User: The target is a barnase inhibitor from Bacteroidota: MKTVKIDTNKIVDWNSFHKVFSDTMGFPGFYGNNMNAWIDCMTDIDNPGTGMTSVLVGKNETLVIELSNGRDLKERLPEIHEAILECSAFVNLRKLEFNEKALIAVSTNA
The starting binder is a nanobody, numbered sequentially like the target: DVQLQESGGGLVQAGGSLRLSCAASGSILSLYGIGWWRQAPGKEREFVARIGRTGMIYLADSVKGRFTISIDSAENTLALQMNRLKPEDTAVYYCFASGRSLYWGQGTQVTVSS

In silico complex, binder last:
């Protein structure tokens, strides 16, 4: 199990959200700064060599996304907090359909 | 398992066009993404184009405006339309898919003469 920490104090709008995640995960320069792009990049974190992310996990390993001060983020930017949860669930959907471990776990105090 | 088979490579003069195809043995729609990478002699493989799980299209900066990637879901094939080709585009082009595993085609040679 691998953990990435997201400093939610740096997230103040959608632009900063995408910057924080792209910097933390190492999304490629062609990253489109939208949640479809976020889903595509996160979907490949267990597939090395795709170029969609620098942070990688092994097969059957879960990446923990730790949201620092998740309650604060939810209060300030509820749409962004919800998007993290919804899109993480969508990333996991294909894994769960094949009875495999979830790829992403979100740890939030919200 | 998904098997990928490329076609459409060849020799073309600079400024010309070429269309690559990649036939997949399994459903393309069940993949996390499908696309093209290329490798020029003495260089590492480099990203060219991809259609992601969500239908988003990604293009390397070096090919934006010149290359178009598409899926024909009825034929279960991936295409790369390459226009205004340059000698720098000369490479072996590999069809690539990400799914439960990584899948690569055998590659097709594209040679662009000046």
């Amino acid at each position: 199990m691998k953990t990435v920490k997201i400093d939610t104090n740096k997230i103040v709008d959608w632009n900063s959200f995408h910057k924080v995640f792209s910097d933390t995960m190492g999304f490629p320069g062609f990253y489109g700064n939208n949640m479809n792009a976020w889903i595509d990049c996160m979907t490949d974190i267990d597939n090395p060599g795709t170029g969609m992310t620098s942070v990688l996990v092994g097969k059957n390993e879960t990446l923990v996304i730790e949201l620092s001060n998740g309650r604060d983020l939810k209060e300030r930017l509820p749409e962004i907090h919800e998007a993290i949860l919804e899109c993480s669930a969508f990333v996991n959907l294909r894994k769960l359909e094949f009875n495999e471990k979830a790829l992403i776990a979100v740890s939030t105090n919200a | 398992d998904v098997q990928l088979q490329e076609s459409g490579g060849g020799l073309v003069q600079a400024g010309g066009s070429l269309r690559l195809s990649c036939a997949a043995s399994g459903s393309i729609l069940s993949l996390y993404g499908i696309g093209w990478w290329r490798q020029a002699p003495g260089k590492e493989r480099e990203f060219v184009a991809r259609i992601g799980r969500t239908g988003m299209i990604y293009l390397a900066d070096s090919v934006k405006g010149r290359f178009t990637i598409s899926i024909d879901s009825a034929e279960n094939t991936l295409a790369l339309q390459m226009n205004r080709l340059k000698p720098e585009d000369t490479a072996v082009y590999y069809c690539f898919a990400s799914g439960r595993s990584l899948y690569w085609g055998q590659g097709t040679q594209v040679t662009v003469s000046s």

Reply: Every structure and binding effect described here is a computational prediction, not a measurement.

User: Suppose the binder carries M56N and G99L. In CDR2, M56 rests on the target's N34 and N36, and in CDR3, G99's backbone hydrogen-bonds to the target's N47. Would it become a poorer binder?

Reply: Yes, a poorer one is predicted, with no reliable pose. Leucine may crowd a backbone that glycine lets approach the target, but either swap could be responsible.

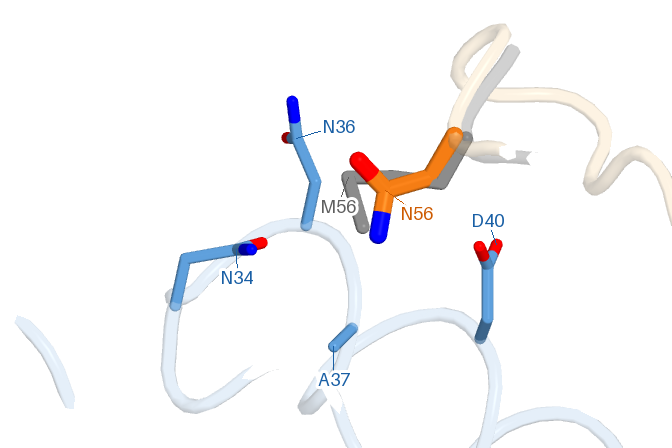
M56N near the target's N34 and N36, with the old side chain gray, the new one orange and target residues blue. Here and below, any dashes link polar atoms that lie close in one sampled model; the text goes by what most predictions agree on, which may be fewer bonds.

User: Evaluate G52E with Y58W, both in CDR2: better, worse or equivalent? G52 grazes the target's D40, while Y58 hydrogen-bonds to it and lies against the target's F30 and A37.

Reply: A worse binder, by prediction, and its placement is uncertain. Glutamate could repel that aspartate, and tryptophan lacks tyrosine's hydroxyl.

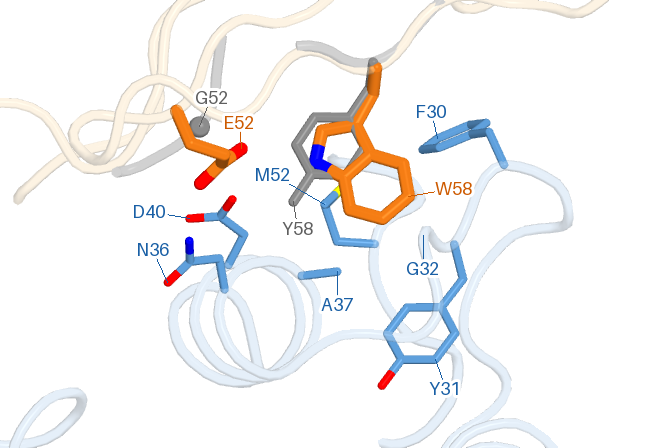
Y58W and G52E laid onto the earlier pose, near the target's F30, A37 and D40.

User: Should I worry about L29S with T54S? L29, in CDR1, brushes the target's R94. T54, in CDR2, contacts the target's N36, I39 and D40, hydrogen-bonding to the last.

Reply: No, they should enhance predicted binding, and this candidate becomes the current lead. S29 skims the target's F98, and S54 keeps the N36 contact and one bond to D40. The binder's R53 loses several hydrogen bonds, but its Y32 gains the target's K95, F98 and E100. Smaller side chains may let the loops resettle.

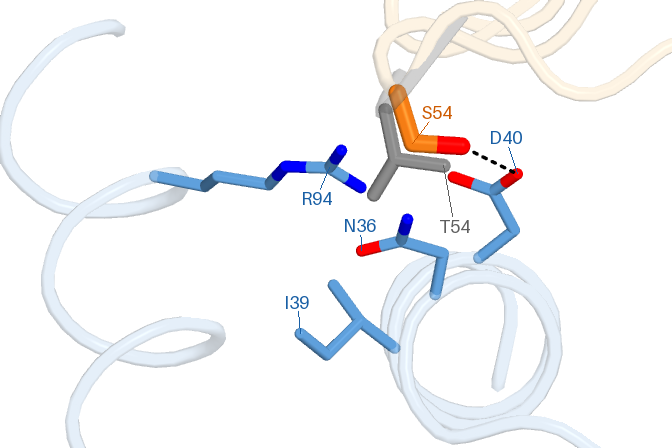
T54S beside the target's N36, I39 and D40.

User: Could L59K with S98N cost the binder some grip? L59, in CDR2, hardly reaches the target's F30, and S98, in CDR3, hydrogen-bonds to the target's D44 and N47.

Reply: Yes, the modelled grip loosens. K59 stays peripheral, and N98 keeps both bonds and adds the target's T50. However, the binder's S101 loses its backbone bond to the target's N47, so the larger asparagine may displace the loop.

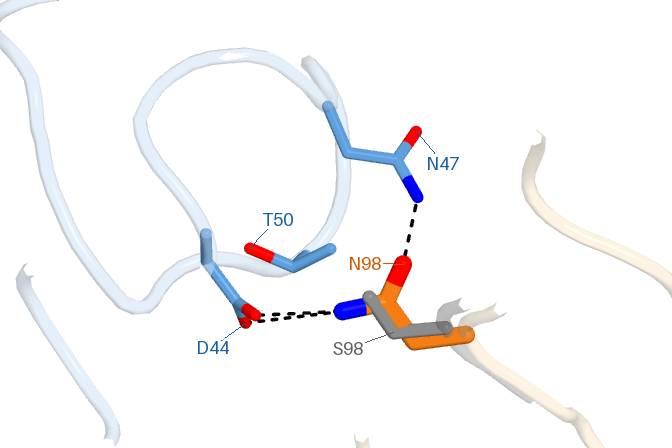
S98N beside the target's D44, N47 and T50.

User: Is a candidate with R53L and M56N predicted to bind more tightly than the current lead? R53, in CDR2, lies against the target's R94 and F98, and M56 against its N34, N36 and A37.

Reply: Yes, it is predicted to bind more tightly, and both swaps carry forward. L53 keeps the same neighbors without putting a positive charge beside the target's R94, which plausibly helps. N56 hydrogen-bonds to the target's N34, though the binder's S54 loses its bond to D40. M56N's earlier setback now points more toward G99L.

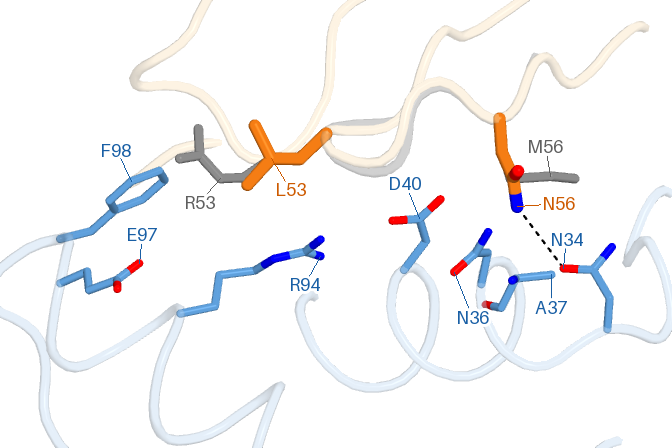
M56N and R53L near the target's N34, N36, R94 and F98.

User: Suppose Y32L and L102Y are present. Y32, in CDR1, lies against the target's T43, R94, K95 and F98 and bonds to its E100. L102, in CDR3, touches the target's G49 and T50, with a backbone bond to N47. Would the binder be poorer?

Reply: Yes, far poorer in the prediction, with no dependable pose. Leucine cannot replace tyrosine's broad ring or hydroxyl, and Y102 may be too bulky.

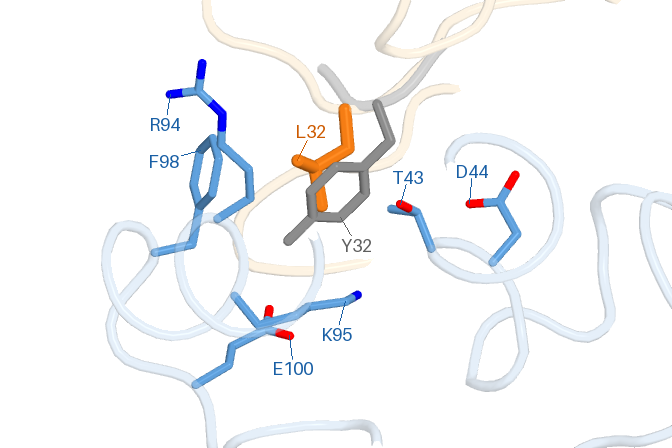
Y32L among the target's T43, R94, K95, F98 and E100.

User: Evaluate L31V with Y32E: better, worse or equivalent? L31, in CDR1, only brushes the target's F98, while Y32 has the contacts just described.

Reply: A much worse binder is predicted, and no clear pose emerges. Glutamate might seem to suit the target's R94 and K95, but it removes the ring and brings negative charge near the target's E100.

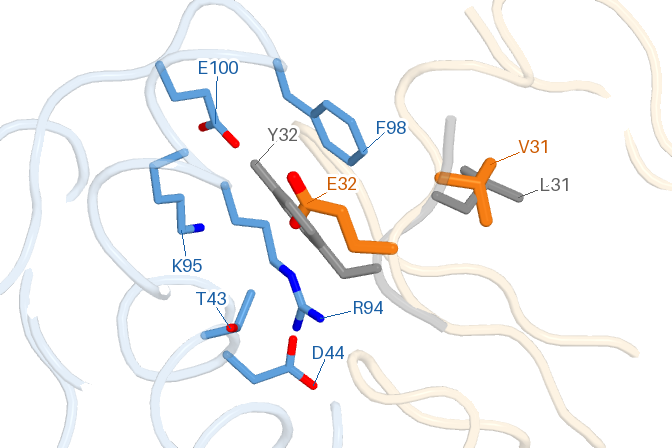
Y32E and L31V laid onto the earlier pose, near the target's R94, F98 and E100.

User: Should I worry about S30A with S98E? S30, in CDR1, grazes the target's F98, and the binder's S98 bonds to the target's D44 and N47.

Reply: Yes, binding is predicted to worsen sharply, leaving the pose unresolved. The likelier cause is S98E, which would put a longer, negative side chain against the target's D44.

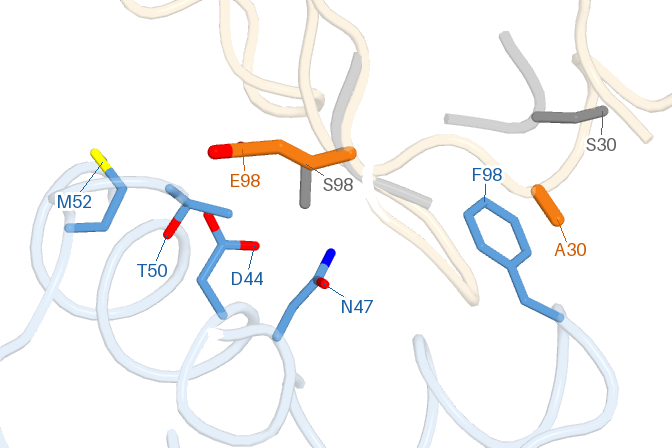
S98E and S30A laid onto the earlier pose, near the target's D44, N47 and F98.

User: Could Y58H with S101T cost some grip? Y58 covers the target's F30, A37, D40 and M52 and bonds to D40. S101, in CDR3, has a backbone bond to the target's N47.

Reply: Yes, the predicted grip loosens greatly, with no trustworthy pose. Histidine offers a smaller ring, and threonine's branch could distort CDR3, but their effects are not separated.

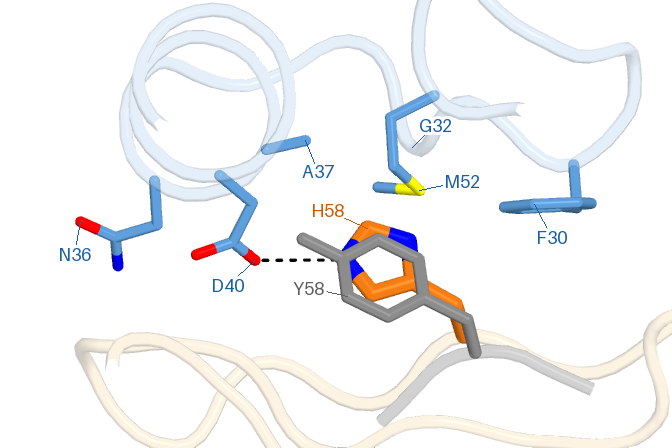
Y58H near the target's F30, A37, D40 and M52.

User: Is the candidate with Y32F and S98E expected to bind more tightly than the current lead? Y32 bonds to the target's E100 amid its other contacts, and S98 to the target's D44 and N47.

Reply: No, predicted binding is far weaker and the placement uncertain. Phenylalanine drops the hydroxyl, but S98E already appears in another poor candidate, so this says little about that hydroxyl's value.

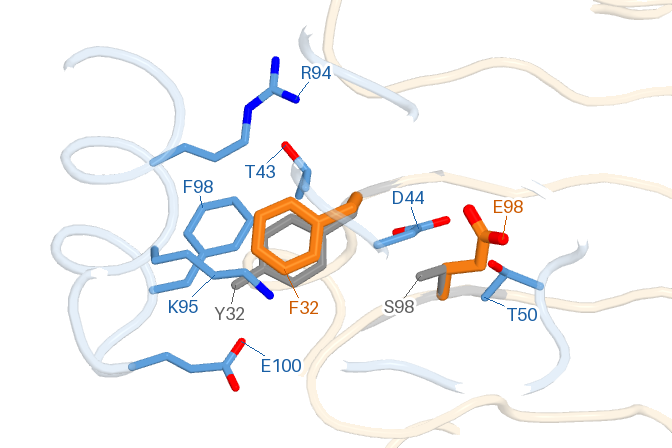
Y32F and S98E laid onto the earlier pose, near the target's D44, R94 and E100.

User: Suppose Y58D and S101R replace the tyrosine bonded to the target's D40 and the serine bonded to its N47. Would the binder be poorer?

Reply: Yes, much poorer as modelled, without a settled pose. Aspartate gives up the ring and faces a like charge in the target's D40. Arginine's bulk may also disturb CDR3.

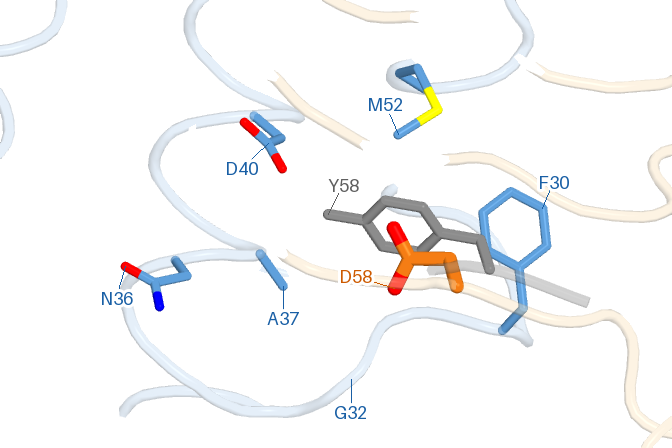
Y58D near the target's F30, A37 and D40.

User: Evaluate Y58W with G99L: better, worse or equivalent? Y58 sits against the target's F30, A37, D40 and M52, and G99's backbone bonds to its N47.

Reply: A far worse binder is computed, with no convincing pose. Each swap also fares poorly with a different partner, suggesting limited room at these sites, though neither is tested alone.

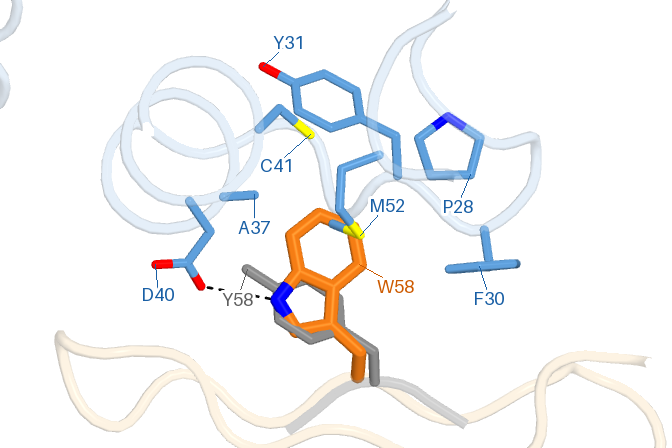
Y58W near the target's F30, D40 and M52.

User: Should I worry about S30L with S54Q? S30 skims the target's F98, and S54 rests on its N36.

Reply: Yes, binding is expected to fall steeply, and the pose is unclear. Both side chains grow, but the light contacts they replace don't explain the loss.

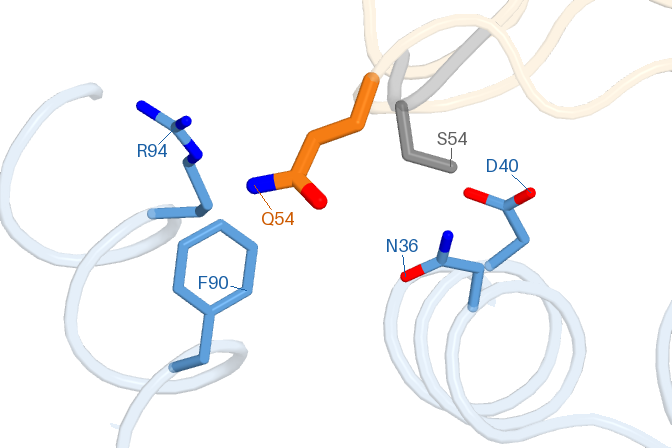
S54Q near the target's N36, D40 and R94.

User: Could L31F with S54R cost some grip? L31 brushes the target's F98, and S54 rests on its N36.

Reply: No, the predicted grip tightens greatly, making this the current lead. F31 remains at the edge, while R54 hydrogen-bonds to the target's N36. The binder's L53 gains the target's N36 and I39, and its Y32 adds a backbone bond to the target's R94. Arginine may suit the nearby acidic D40, though no salt bridge appears, and F31 could help by shaping CDR1.

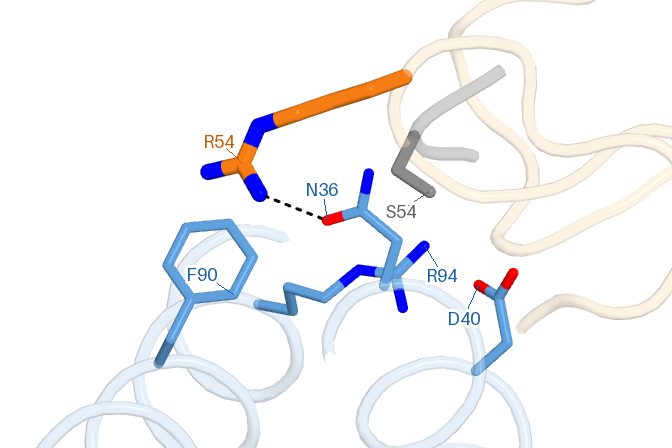
S54R near the target's N36, D40, F90 and R94.

User: Is the candidate with L53I and Y58H predicted to bind more tightly than the current lead? L53 nestles against the target's N36, I39, F90 and R94, with a backbone bond to D40. Y58 bonds to that aspartate and covers the target's F30, A37 and M52.

Reply: No, predicted binding is essentially unchanged, so the lead stays. Both new residues preserve those contacts, I53 also leans on the target's D40, and the binder's N56 gains a bond to it. Histidine can apparently serve here, which casts suspicion on S101T in the earlier pairing, although the surrounding binder has changed.

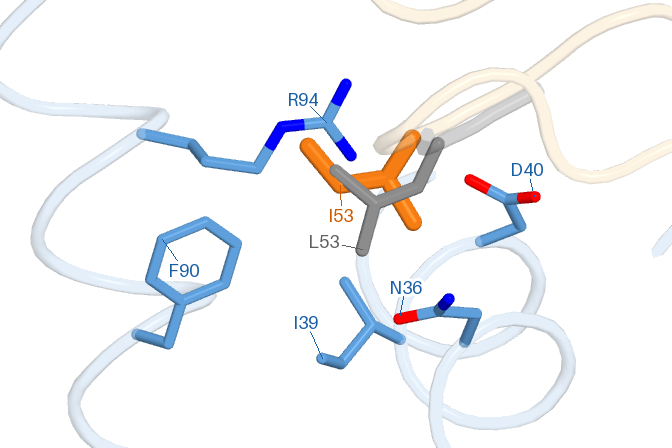
L53I among the target's N36, I39, D40, F90 and R94.

User: Suppose Y32G and S98K are present. Y32 spans the target's T43, R94, K95, F98 and E100, and S98 bonds to its D44 and N47. Would the binder be poorer?

Reply: Yes, far poorer by prediction. G32 only grazes the target's D40 and R94. K98 keeps the bond to the target's N47 and lies against T43 and D44, but forms no salt bridge. The binder's L53 also slips off the target's N36 and I39. Losing the ring probably matters greatly, and a few new contacts elsewhere don't compensate.

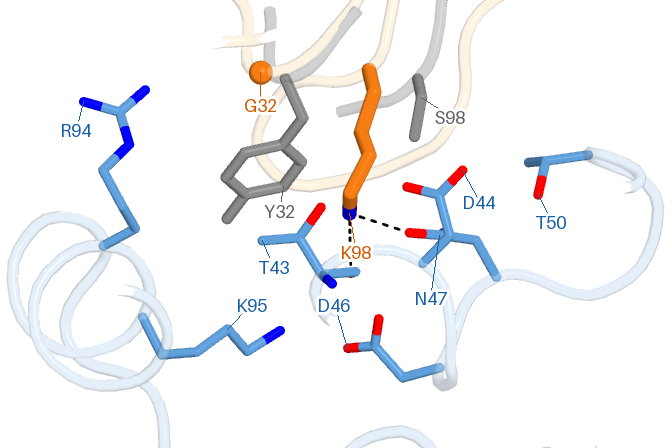
Y32G and S98K near the target's T43, D44, N47 and R94.

User: Evaluate S98T with S101F: better, worse or equivalent? Both serines bond to the target's N47, and S98 also to its D44.

Reply: A worse binder is predicted. T98 touches the target's T50 but loses both hydrogen bonds, while F101 keeps its backbone bond and reaches the target's K59. CDR2's contacts shift too. Threonine's extra methyl may turn its hydroxyl away from its partners.

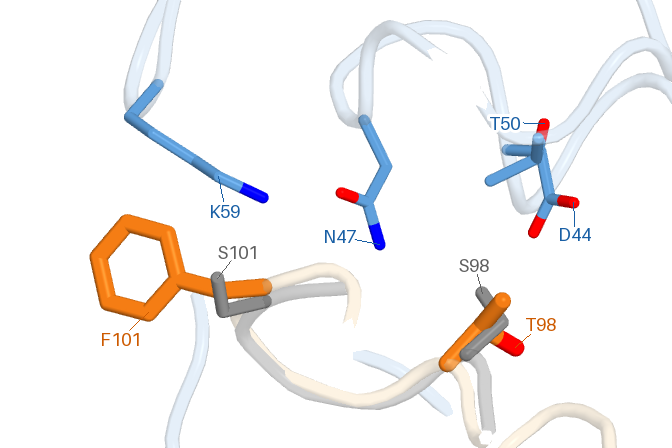
S98T and S101F near the target's D44, N47, T50 and K59.

User: Should I worry about R50F with Y58M? R50, in CDR2, forms a salt bridge with the target's D44 and touches its M52, and Y58 bonds to its D40.

Reply: Yes, binding is predicted to worsen severely, with no reliable pose. Two target aspartates would lose polar partners to nonpolar side chains, a likely cause.

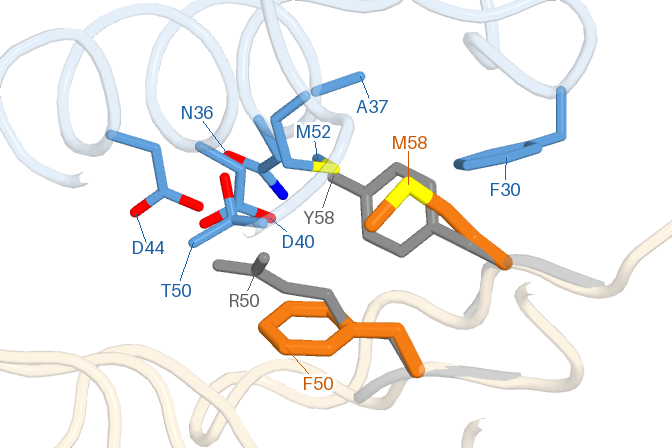
Y58M and R50F laid onto the earlier pose, near the target's D40, D44 and M52.

User: Could R54S with S98K cost some grip? R54 bonds to the target's N36, and S98 to its D44 and N47.

Reply: Yes, the modelled grip loosens drastically and the pose is uncertain. This undoes part of an earlier gain and again enlarges binder position 98, so either swap could contribute.

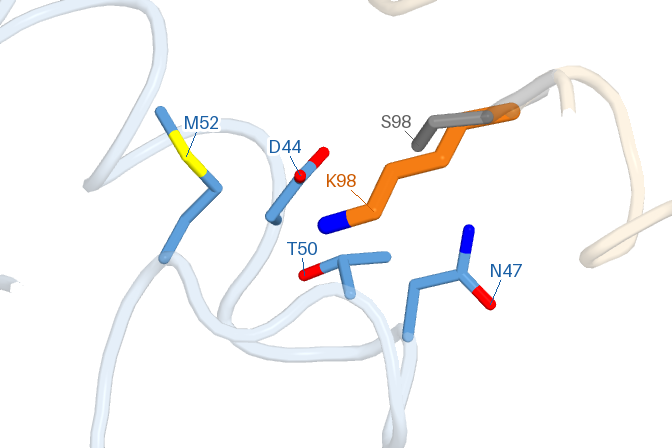
S98K laid onto the earlier pose, near the target's D44, N47 and T50.

User: Which design is best overall?

Reply: The current lead, carrying L29S, L31F, R53L, T54R and M56N, is predicted to bind far better than the start, with a confidently modelled interface: DVQLQESGGGLVQAGGSLRLSCAASGSISSFYGIGWWRQAPGKEREFVARIGLRGNIYLADSVKGRFTISIDSAENTLALQMNRLKPEDTAVYYCFASGRSLYWGQGTQVTVSS

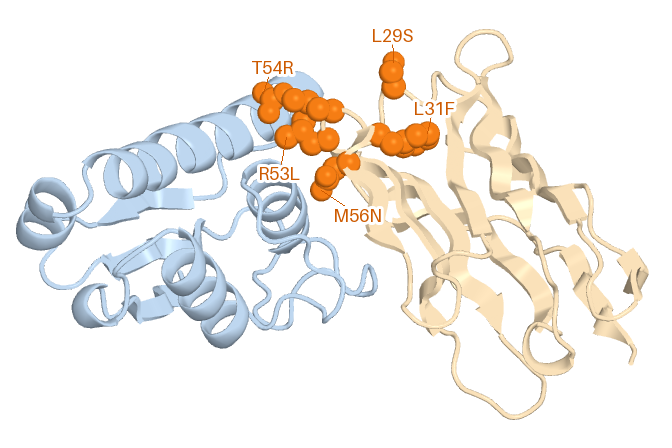
The final complex, with the target pale blue, the binder pale orange and side chains that differ from the start as orange spheres.

User: What does this target want from a binder?

Reply: The predictions favor polar partners for its acidic helical residues: binder R50 for the target's D44, and a hydrogen-bonding ring at binder position 58, tyrosine or possibly histidine, for its D40. Binder F47 and Y58 both cover the target's F30.

Around the target's R94, they favor tyrosine at binder position 32 and leucine or isoleucine at 53, rather than another positive charge. Binder R54 and N56 suit the area around the target's N36.

In CDR3, they favor a small serine at 98, bonding to the target's D44 and N47, and glycine at 99. The backbones of binder residues 99, 101 and 102 also hold that N47, while binder R100 reaches the target's K59, F98 and E100.

They disfavor losing the ring at 32, enlarging 98 or 99, and placing acidic side chains opposite the target's D40 or D44. Because the swaps all come in pairs, each single-position preference remains an inference.